# Side-chain changes in a nanobody designed against a DUF6916 protein

The target was a DUF6916 domain-containing protein from Pleioneaceae.

Target sequence: MEKFNYQTLKSMQGEKLTLKNSDDTQVELTVDEISTTQAHDDKREAFSVLLSGDKETPLAQGTYQINHQSFGEVSLFMSPNSETEYEIIINRELQE

Starting nanobody (VHH), numbered sequentially along the chain: QVQLVQSGGGLVQAGGSLRLSCAASVRIDSLLILGWYRQAPGKQRELVADIYHRDYIIYADSGKGRFTISRDNAKNTVYLQMNRLKPEDTAVYYCHAISKEPPYEEAWGQGTQVTVSS

In silico complex, binder last:
């Protein structure tokens, strides 16, 4: 079961995540907001995570290696919403 | 499967304008990223402009100030308005899309030639 889930991220608002791209550059982003859609239920996780960063270090769209003690390490696609805000979108069926 | 069908392009003299169009087979509000790339002979394909689903727009430096990306959700179409064209803008232009949700499927248009003569 993937620990990068709605309940875990909701508990992490205000915490920092460590991200690495393919160049091994590390950056920290702050968890700002976690939002669900109507599709999110006990059989489907459908949510987005908004992350904020430094205006001086804008990040490109891409797949990042993301680390935090609450979920370990995951590789997820992240896209910019602005020079300082980013979004990760999750939509998956829960197994069971 | 997203299909992208391009139109526009052609031959234009330097200083001229062209508008490229790209129609998607799905609602474009179901796409995370819509954009334009170009590839000149002997060069790698490069970004021209992207528009993200929350309306953030990125332009590559080469066309910034001259090129404008826009979209029309009712027509499922994205546009690239290219003004003050230069010979170095000569390339095949490709429409590109990434779906909004995992696995983030990519789609490419068929390409359209833009040739700018001096």
């Amino acid at each position: 079961m993937e620990k990068f889930n709605y309940q875990t991220l909701k508990s992490m608002q205000g915490e920092k995540l460590t991200l690495k791209n393919s160049d091994d550059t590390q950056v920290e982003l702050t968890v700002d907001e976690i939002s669900t859609t109507q599709a999110h239920d006990d059989k489907r996780e459908a949510f987005s995570v908004l992350l904020s960063g430094d205006k001086e270090t804008p990040l490109a769209q891409g797949t990042y290696q993301i680390n935090h003690q609450s979920f370990g390490e995951v590789s997820l696609f992240m896209s910019p919403n602005s020079e300082t805000e980013y979004e990760i979108i999750i939509n998956r069926e829960l197994q069971e | 499967q997203v299909q992208l069908v391009q139109s526009g392009g052609g031959l234009v003299q330097a200083g001229g304008s062209l508008r490229l169009s790209c129609a998607a087979s799905v609602r474009i509000d179901s796409l995370l990223i819509l954009g334009w790339y170009r590839q000149a002979p002997g060069k790698q394909r490069e970004l021209v402009a992207d528009i993200y689903h929350r309306d953030y727009i990125i332009y590559a430096d080469s066309g910034k100030g001259r090129f404008t990306i826009s979209r029309d959700n009712a027509k499922n179409t994205v546009y690239l308005q290219m003004n003050r064209l230069k010979p170095e803008d000569t390339a095949v232009y490709y429409c590109h899309a990434i779906s909004k949700e995992p696995p983030y499927e990519e789609a490419w248009g068929q390409g359209t030639q833009v040739t700018v003569s001096s």

Nothing was tested experimentally; all structures and effects on binding were computed predictions.

## 1. Y52F+R54K

Both changes lay in CDR2, where Y52 hydrogen-bonded to target Q61 and rested against S79 and P80, while R54 touched target N81 and formed a salt bridge with E87. The predicted effect was positive, and this design became the current lead.

F52 and K54 kept those partners, but the hydrogen bond to Q61 now came from binder D50. Removing the tyrosine hydroxyl may have let the aspartate take over, although neither change was tested alone.

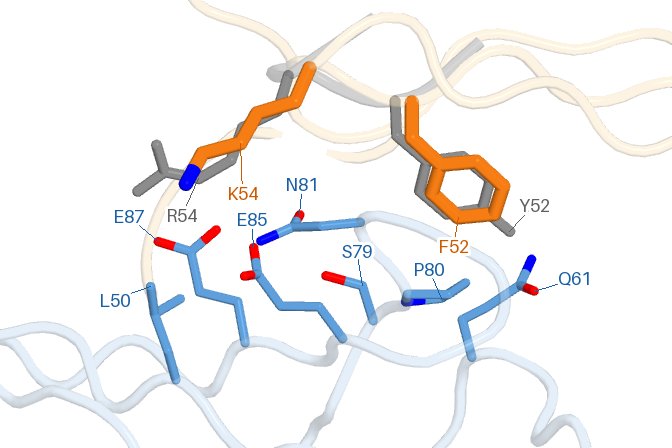
Y52F+R54K near target Q61, S79, P80, N81 and E87, with old side chains in gray, new ones in orange and target residues in blue. In every panel, a dashed line is a polar contact in that particular model; the description keeps to bonds found in a majority of the models.

## 2. L32Y+F52Y+K54R+Y104G

Reversal of both CDR2 changes was combined with replacement of L32 in CDR1, which touched target F77 and S79, and Y104 in CDR3, which touched F77 and hydrogen-bonded to the target I89 backbone. The calculation strongly disfavored this design.

Y32 bonded to the I89 backbone, but G104 only grazed F77. Y52 took the Q61 bond back from binder D50, and R54 paired with target E85 instead of E87. Around F77, binder I33 lost contact as I98 and P103 gained it. Moving aromatic bulk from one loop to another may have disturbed the fit.

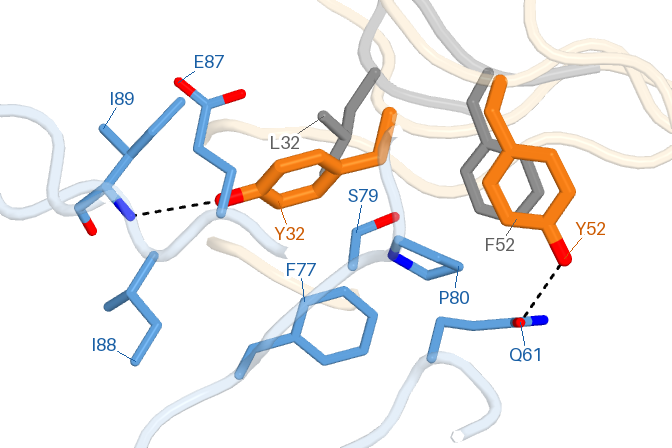
L32Y and F52Y with target Q61, F77, S79, P80 and I89.

## 3. L32G

Binder L32, which lay against target F77 and S79, was changed alone. The predicted effect was strongly negative, and design 1 remained the current lead.

G32 made no lasting contact. New contacts from binder I98 to F77 and from binder E101 to target I89 did not compensate. Glycine probably left part of the F77 ring uncovered and may also have loosened CDR1.

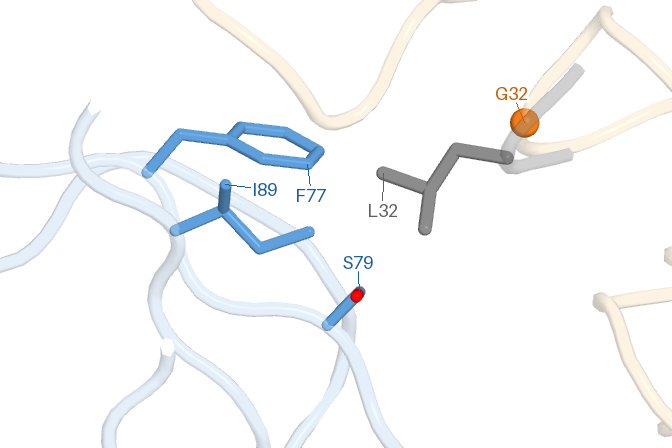
L32G with target F77, S79 and I89.

## 4. I33A

The neighboring CDR1 residue, I33, touched target Q61 and F77. Its replacement with alanine was heavily disfavored by the calculation and was not kept.

A33 only brushed Q61 and no longer reached F77. A methyl group was probably too small to fill this part of the interface.

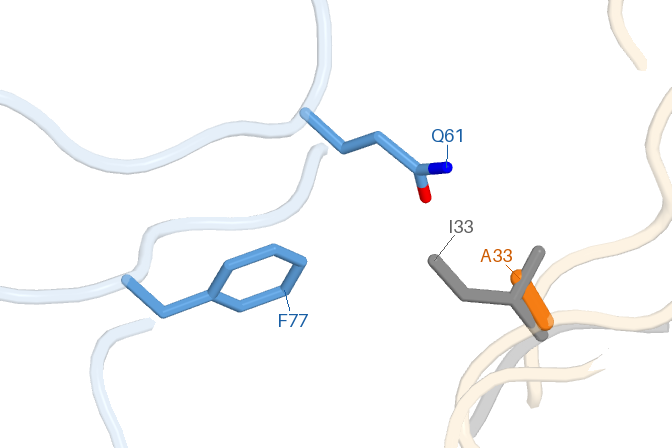
I33A beside target Q61 and F77.

## 5. Y56K+Y104D

In CDR2, Y56 lay along target P80, N81, S82 and E83, while Y104 in CDR3 engaged target F77 and the I89 backbone. Replacing both had a large negative predicted effect, leaving the current lead unchanged.

The nanobody could not be placed reliably on the target, so no new contacts could be assigned. Exchanging aromatic rings for charged groups, which are costly to bury, plausibly undermined both sites.

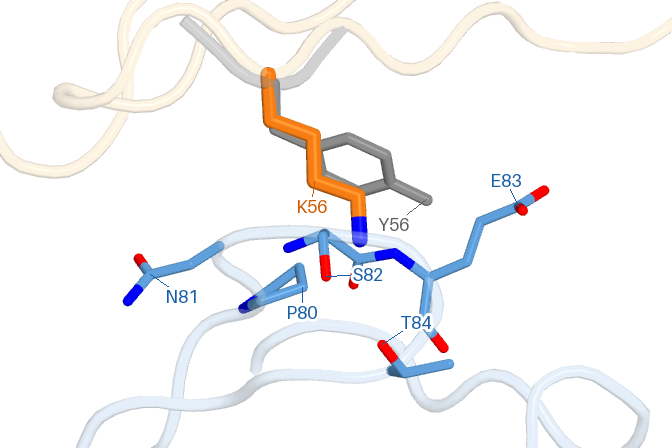
Y56K, laid onto the earlier design's pose, with target P80 through T84.

## 6. K54R+Y104T

Binder K54 touched target N81 and paired with E87, and binder Y104 met target F77 and the I89 backbone. The predicted effect was neutral, and design 1 stayed the current lead.

R54 preserved the lysine's contacts. T104 still touched F77 but lacked the backbone hydrogen bond, while binder P102 gained contact with target N91. Unless the changes offset each other, either basic residue served at position 54, and the bond from position 104 was dispensable in this setting.

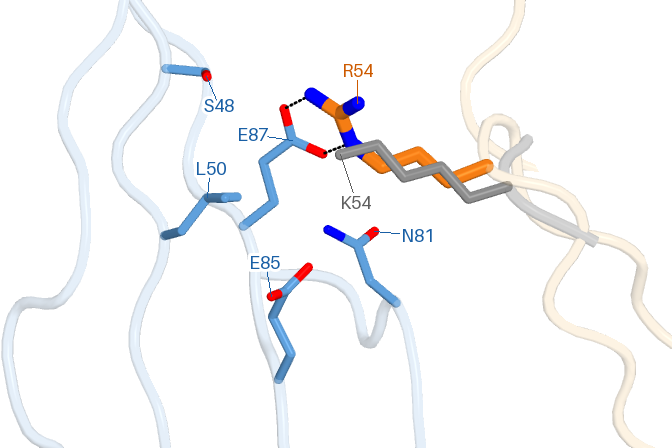
K54R with target N81, E85 and E87.

## 7. L32I+K54R+I98V+P102Y

These changes spanned all three CDRs. L32 contacted target F77 and S79, K54 engaged target N81 and E87, I98 only skimmed F77, and P102 rested on target I89. The design was favored by the calculation and became the current lead.

I32 and V98 both met F77, and R54 retained the salt bridge. Y102 lay against target M1 and L76, and its backbone hydrogen-bonded to that of target N91. Elsewhere, binder E101 formed a salt bridge with target R44, binder H53 reached I89, and binder Y104 reached L76. Broader engagement of the target's strands by CDR3 was a plausible cause, but no single change could be credited.

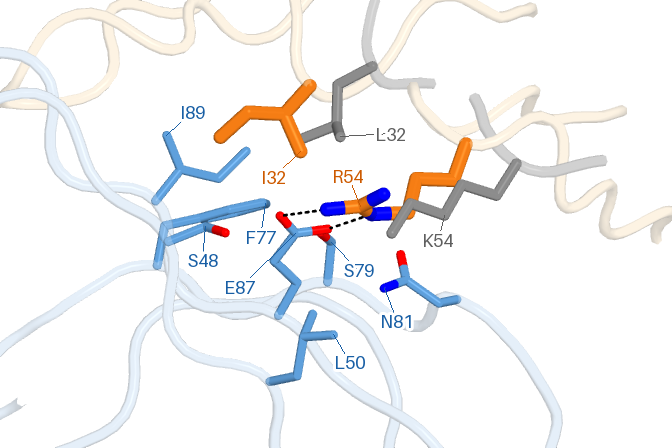
K54R and L32I with target F77, S79, N81, E87 and I89.

## 8. I33V

Binder I33, still against target Q61 and F77, was shortened by one carbon. The predicted effect was positive, making this design the current lead.

V33 kept the contact with Q61 and lost that with F77, which did not explain the gain. Considered alongside I33A, the result suggested that this site needed a side chain larger than alanine but accommodated valine more comfortably than isoleucine.

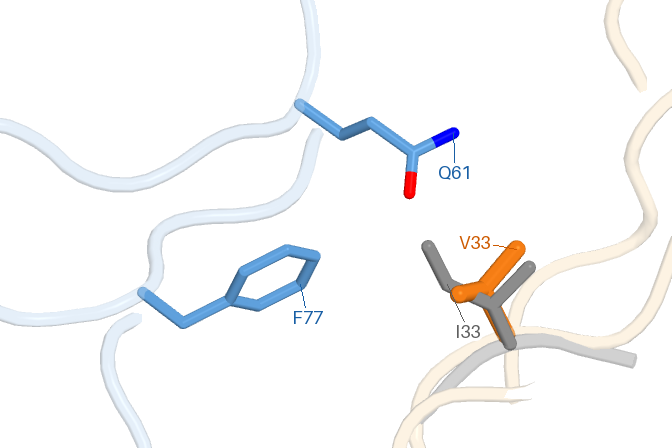
I33V beside target Q61 and F77.

## 9. Y102K+Y104R

Two CDR3 tyrosines were exchanged for basic residues. Y102 had contacted target M1, L76 and the N91 backbone, and Y104 had contacted target L76, F77 and the I89 backbone. The calculation disfavored the pair, and neither was retained.

K102 found no stable partner, and R104 hydrogen-bonded to the target S75 backbone instead. Binder I32 gained contact with I89, but binder E101 lost its salt bridge to target R44. Flexible, charged side chains seemed poor substitutes for rings on this largely nonpolar surface.

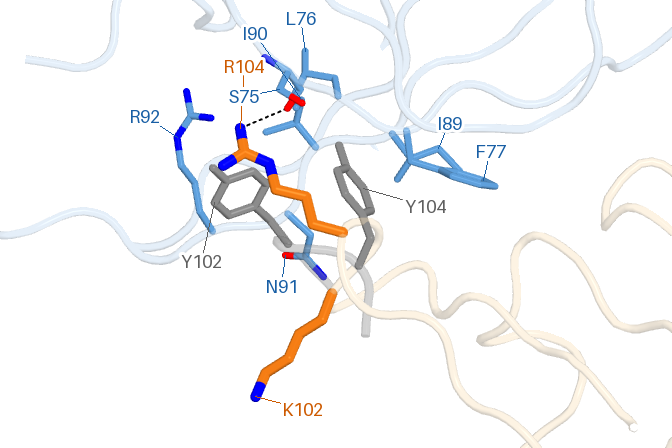
Y102K+Y104R with target S75, L76, F77, I89 and N91.

## 10. I28L

I28 in CDR1 had no persistent contact with the target. Changing it to leucine made essentially no predicted difference, so design 8 remained the current lead.

L28 likewise stayed off the target, as might be expected for a conservative change outside the interface. Binder V33 lost its contact with target Q61 at no evident cost.

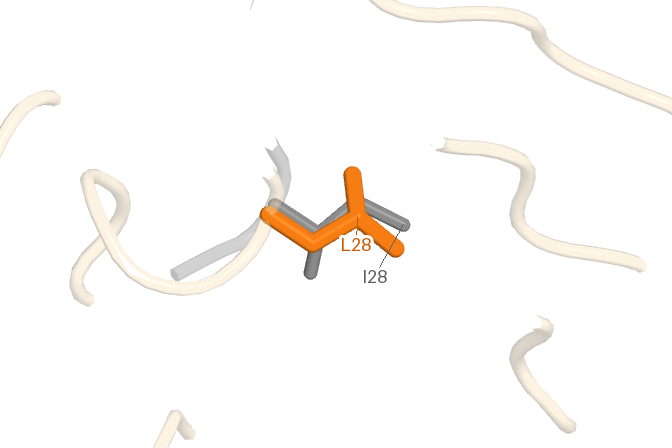
I28L, with no target residue close enough to be drawn.

## 11. Y56S

The ring of binder Y56 lay across target P80, N81 and S82, where a strand gave way to a loop. The predicted effect of serine was negative, and tyrosine was kept.

S56 hydrogen-bonded to the P80 backbone and touched N81 but no longer reached S82, and binder R54 lost contact with N81. The new bond apparently could not replace the broad surface of the ring.

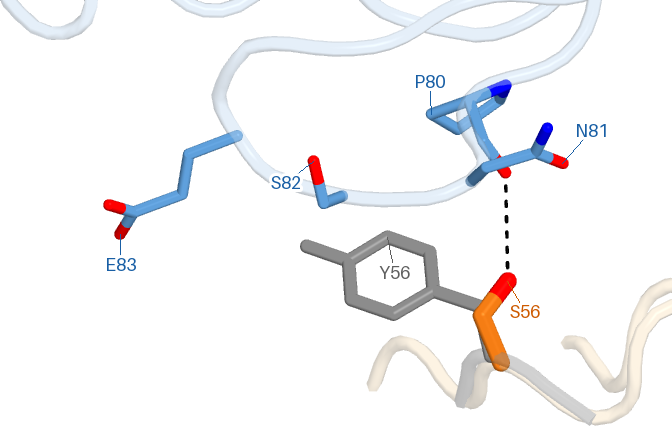
Y56S with target P80, N81, S82 and E83.

## 12. D50S

D50 in CDR2 hydrogen-bonded to target Q61. The calculation neither favored nor disfavored serine, and the current lead was unchanged.

S50 also bonded to Q61, while binder V33 traded its contact with Q61 for one with target F77. Because glutamine is uncharged, a hydroxyl could plausibly partner it as well as a carboxylate did.

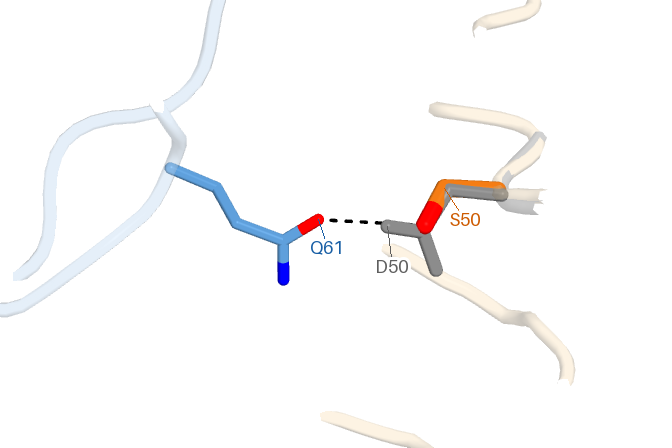
D50S beside target Q61.

## 13. Y56K

Binder Y56, which covered target P80, N81 and S82, was changed to lysine, this time alone. The design was disfavored by the calculation and set aside.

K56 touched the same residues, and binder V33 lost contact with target Q61, as it had in neutral designs. The contacts therefore did not explain the decline. As with serine, the likely deficit was the absence of a flat, rigid ring against the proline and adjoining loop.

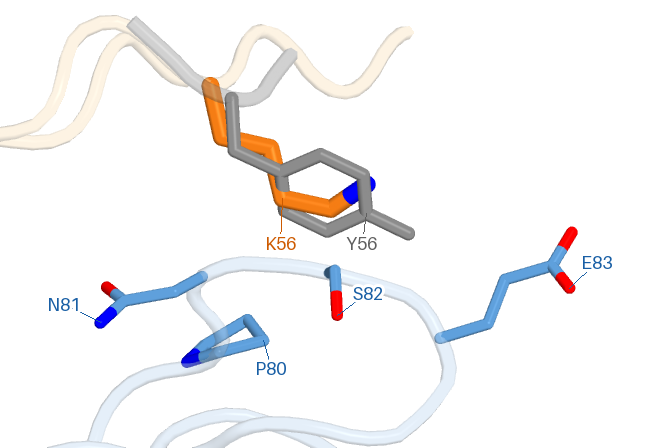
Y56K with target P80, N81, S82 and E83.

## 14. V98I+Y102D

In CDR3, V98 touched target F77, and Y102 engaged target M1, L76 and the N91 backbone. The predicted effect was strongly negative, and design 8 continued as the current lead.

I98 still met F77, but D102 made no sustained contact. Binder E101 lost its salt bridge to target R44 and binder Y104 its bond to the target I89 backbone, although binder I32 gained contact with I89. Aspartate was the likelier cause, since the same salt bridge had disappeared in the design carrying K102, but it was not tested separately.

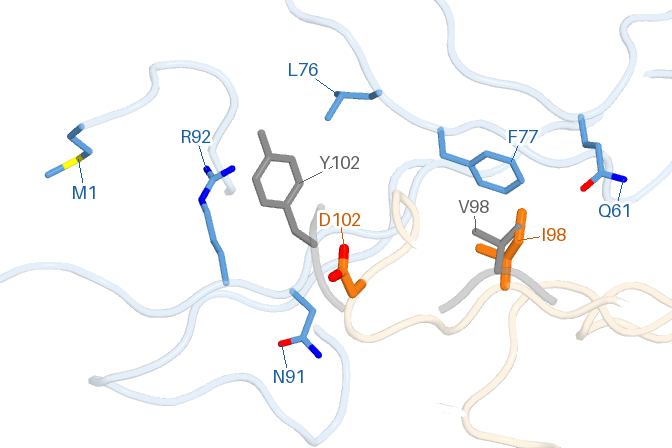
V98I+Y102D with target M1, L76, F77 and N91.

## 15. I28L+I58T

I28 in CDR1 had no regular target partner, and I58 in CDR2 made only glancing contact with target P80. The calculation was indifferent to the pair, which was not carried forward.

Neither L28 nor T58 engaged the target, and binder V33 again lost contact with target Q61. Both changed positions appeared peripheral.

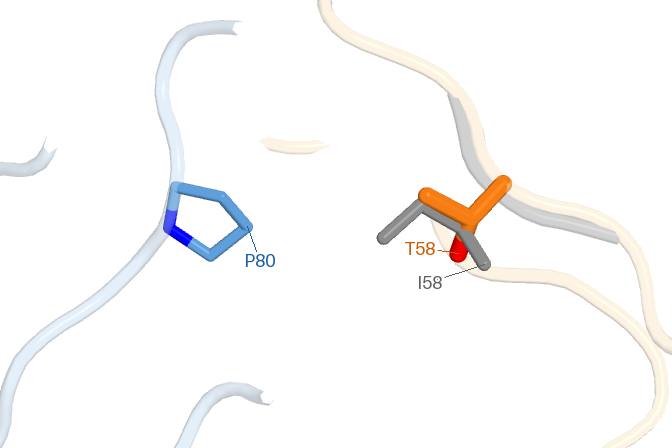
I58T near target P80.

## 16. F52K+H53A+E101S+Y104M

In CDR2, F52 rested on target Q61, S79 and P80, and H53 hydrogen-bonded to target E87 and touched I89. In CDR3, E101 paired with target R44, and Y104 engaged target L76, F77 and the I89 backbone. This design was strongly disfavored by the calculation and did not replace the current lead.

K52 formed hydrogen bonds with target S79 and N81 and a salt bridge with E87. However, A53 lost touch with the target, S101 merely grazed target N91, and M104 retained only F77, with smaller rearrangements elsewhere. The new polar bonds apparently could not offset the lost ring contacts and R44 pairing, though the individual contributions were unresolved.

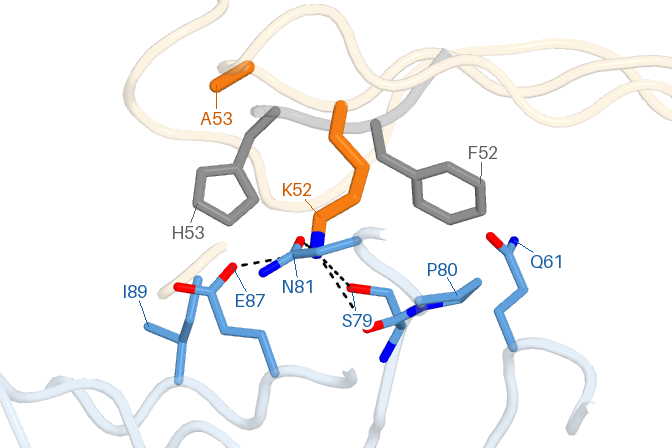
F52K and H53A with target Q61, S79, P80, N81, E87 and I89.

## Final design and target preferences

Design 8 was the best overall and was strongly favored by the calculation over the starting nanobody. It carried L32I+I33V+Y52F+I98V+P102Y, with position 54 having returned to arginine, and its interface was predicted with confidence.

Final sequence: QVQLVQSGGGLVQAGGSLRLSCAASVRIDSLIVLGWYRQAPGKQRELVADIFHRDYIIYADSGKGRFTISRDNAKNTVYLQMNRLKPEDTAVYYCHAVSKEYPYEEAWGQGTQVTVSS

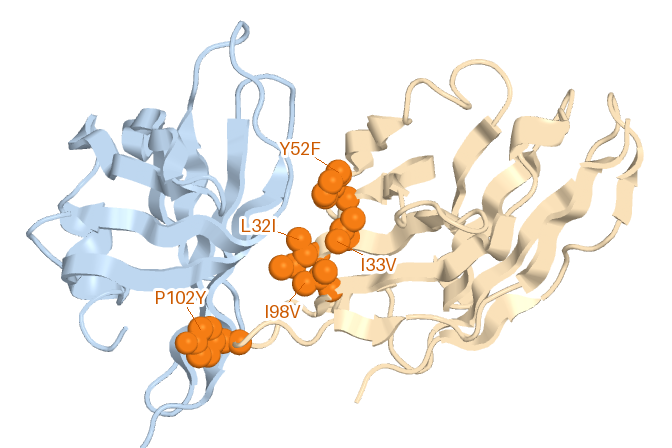
The final complex, with the target in pale blue, the binder in pale orange and side chains that differ from the start as orange spheres.

The predictions favored nonpolar coverage of the target's strands around L76, F77 and I89. On the binder, this meant leucine or isoleucine at 32, an aliphatic residue such as valine at 98, and tyrosines at 102 and 104 that also bonded to the target backbone. Threonine was tolerated at 104 in an earlier background, and all evidence on CDR3 came from combined changes. Near target Q61, the calculation preferred valine at binder position 33 and accepted aspartate or serine at 50.

Along target S79 to S82, the favored designs presented rings, with phenylalanine at 52 and tyrosine at 56. Polar contacts completed the interface: binder H53 and a basic residue at 54 faced target E87, and binder E101 faced target R44. Positions 28 and 58 mattered little in the changes tried.

The predictions argued against cutting position 32 to glycine or 33 to alanine, and against serine or lysine at 56. They also disfavored every combination that put a charged residue at 52, 102 or 104, even where it made new hydrogen bonds.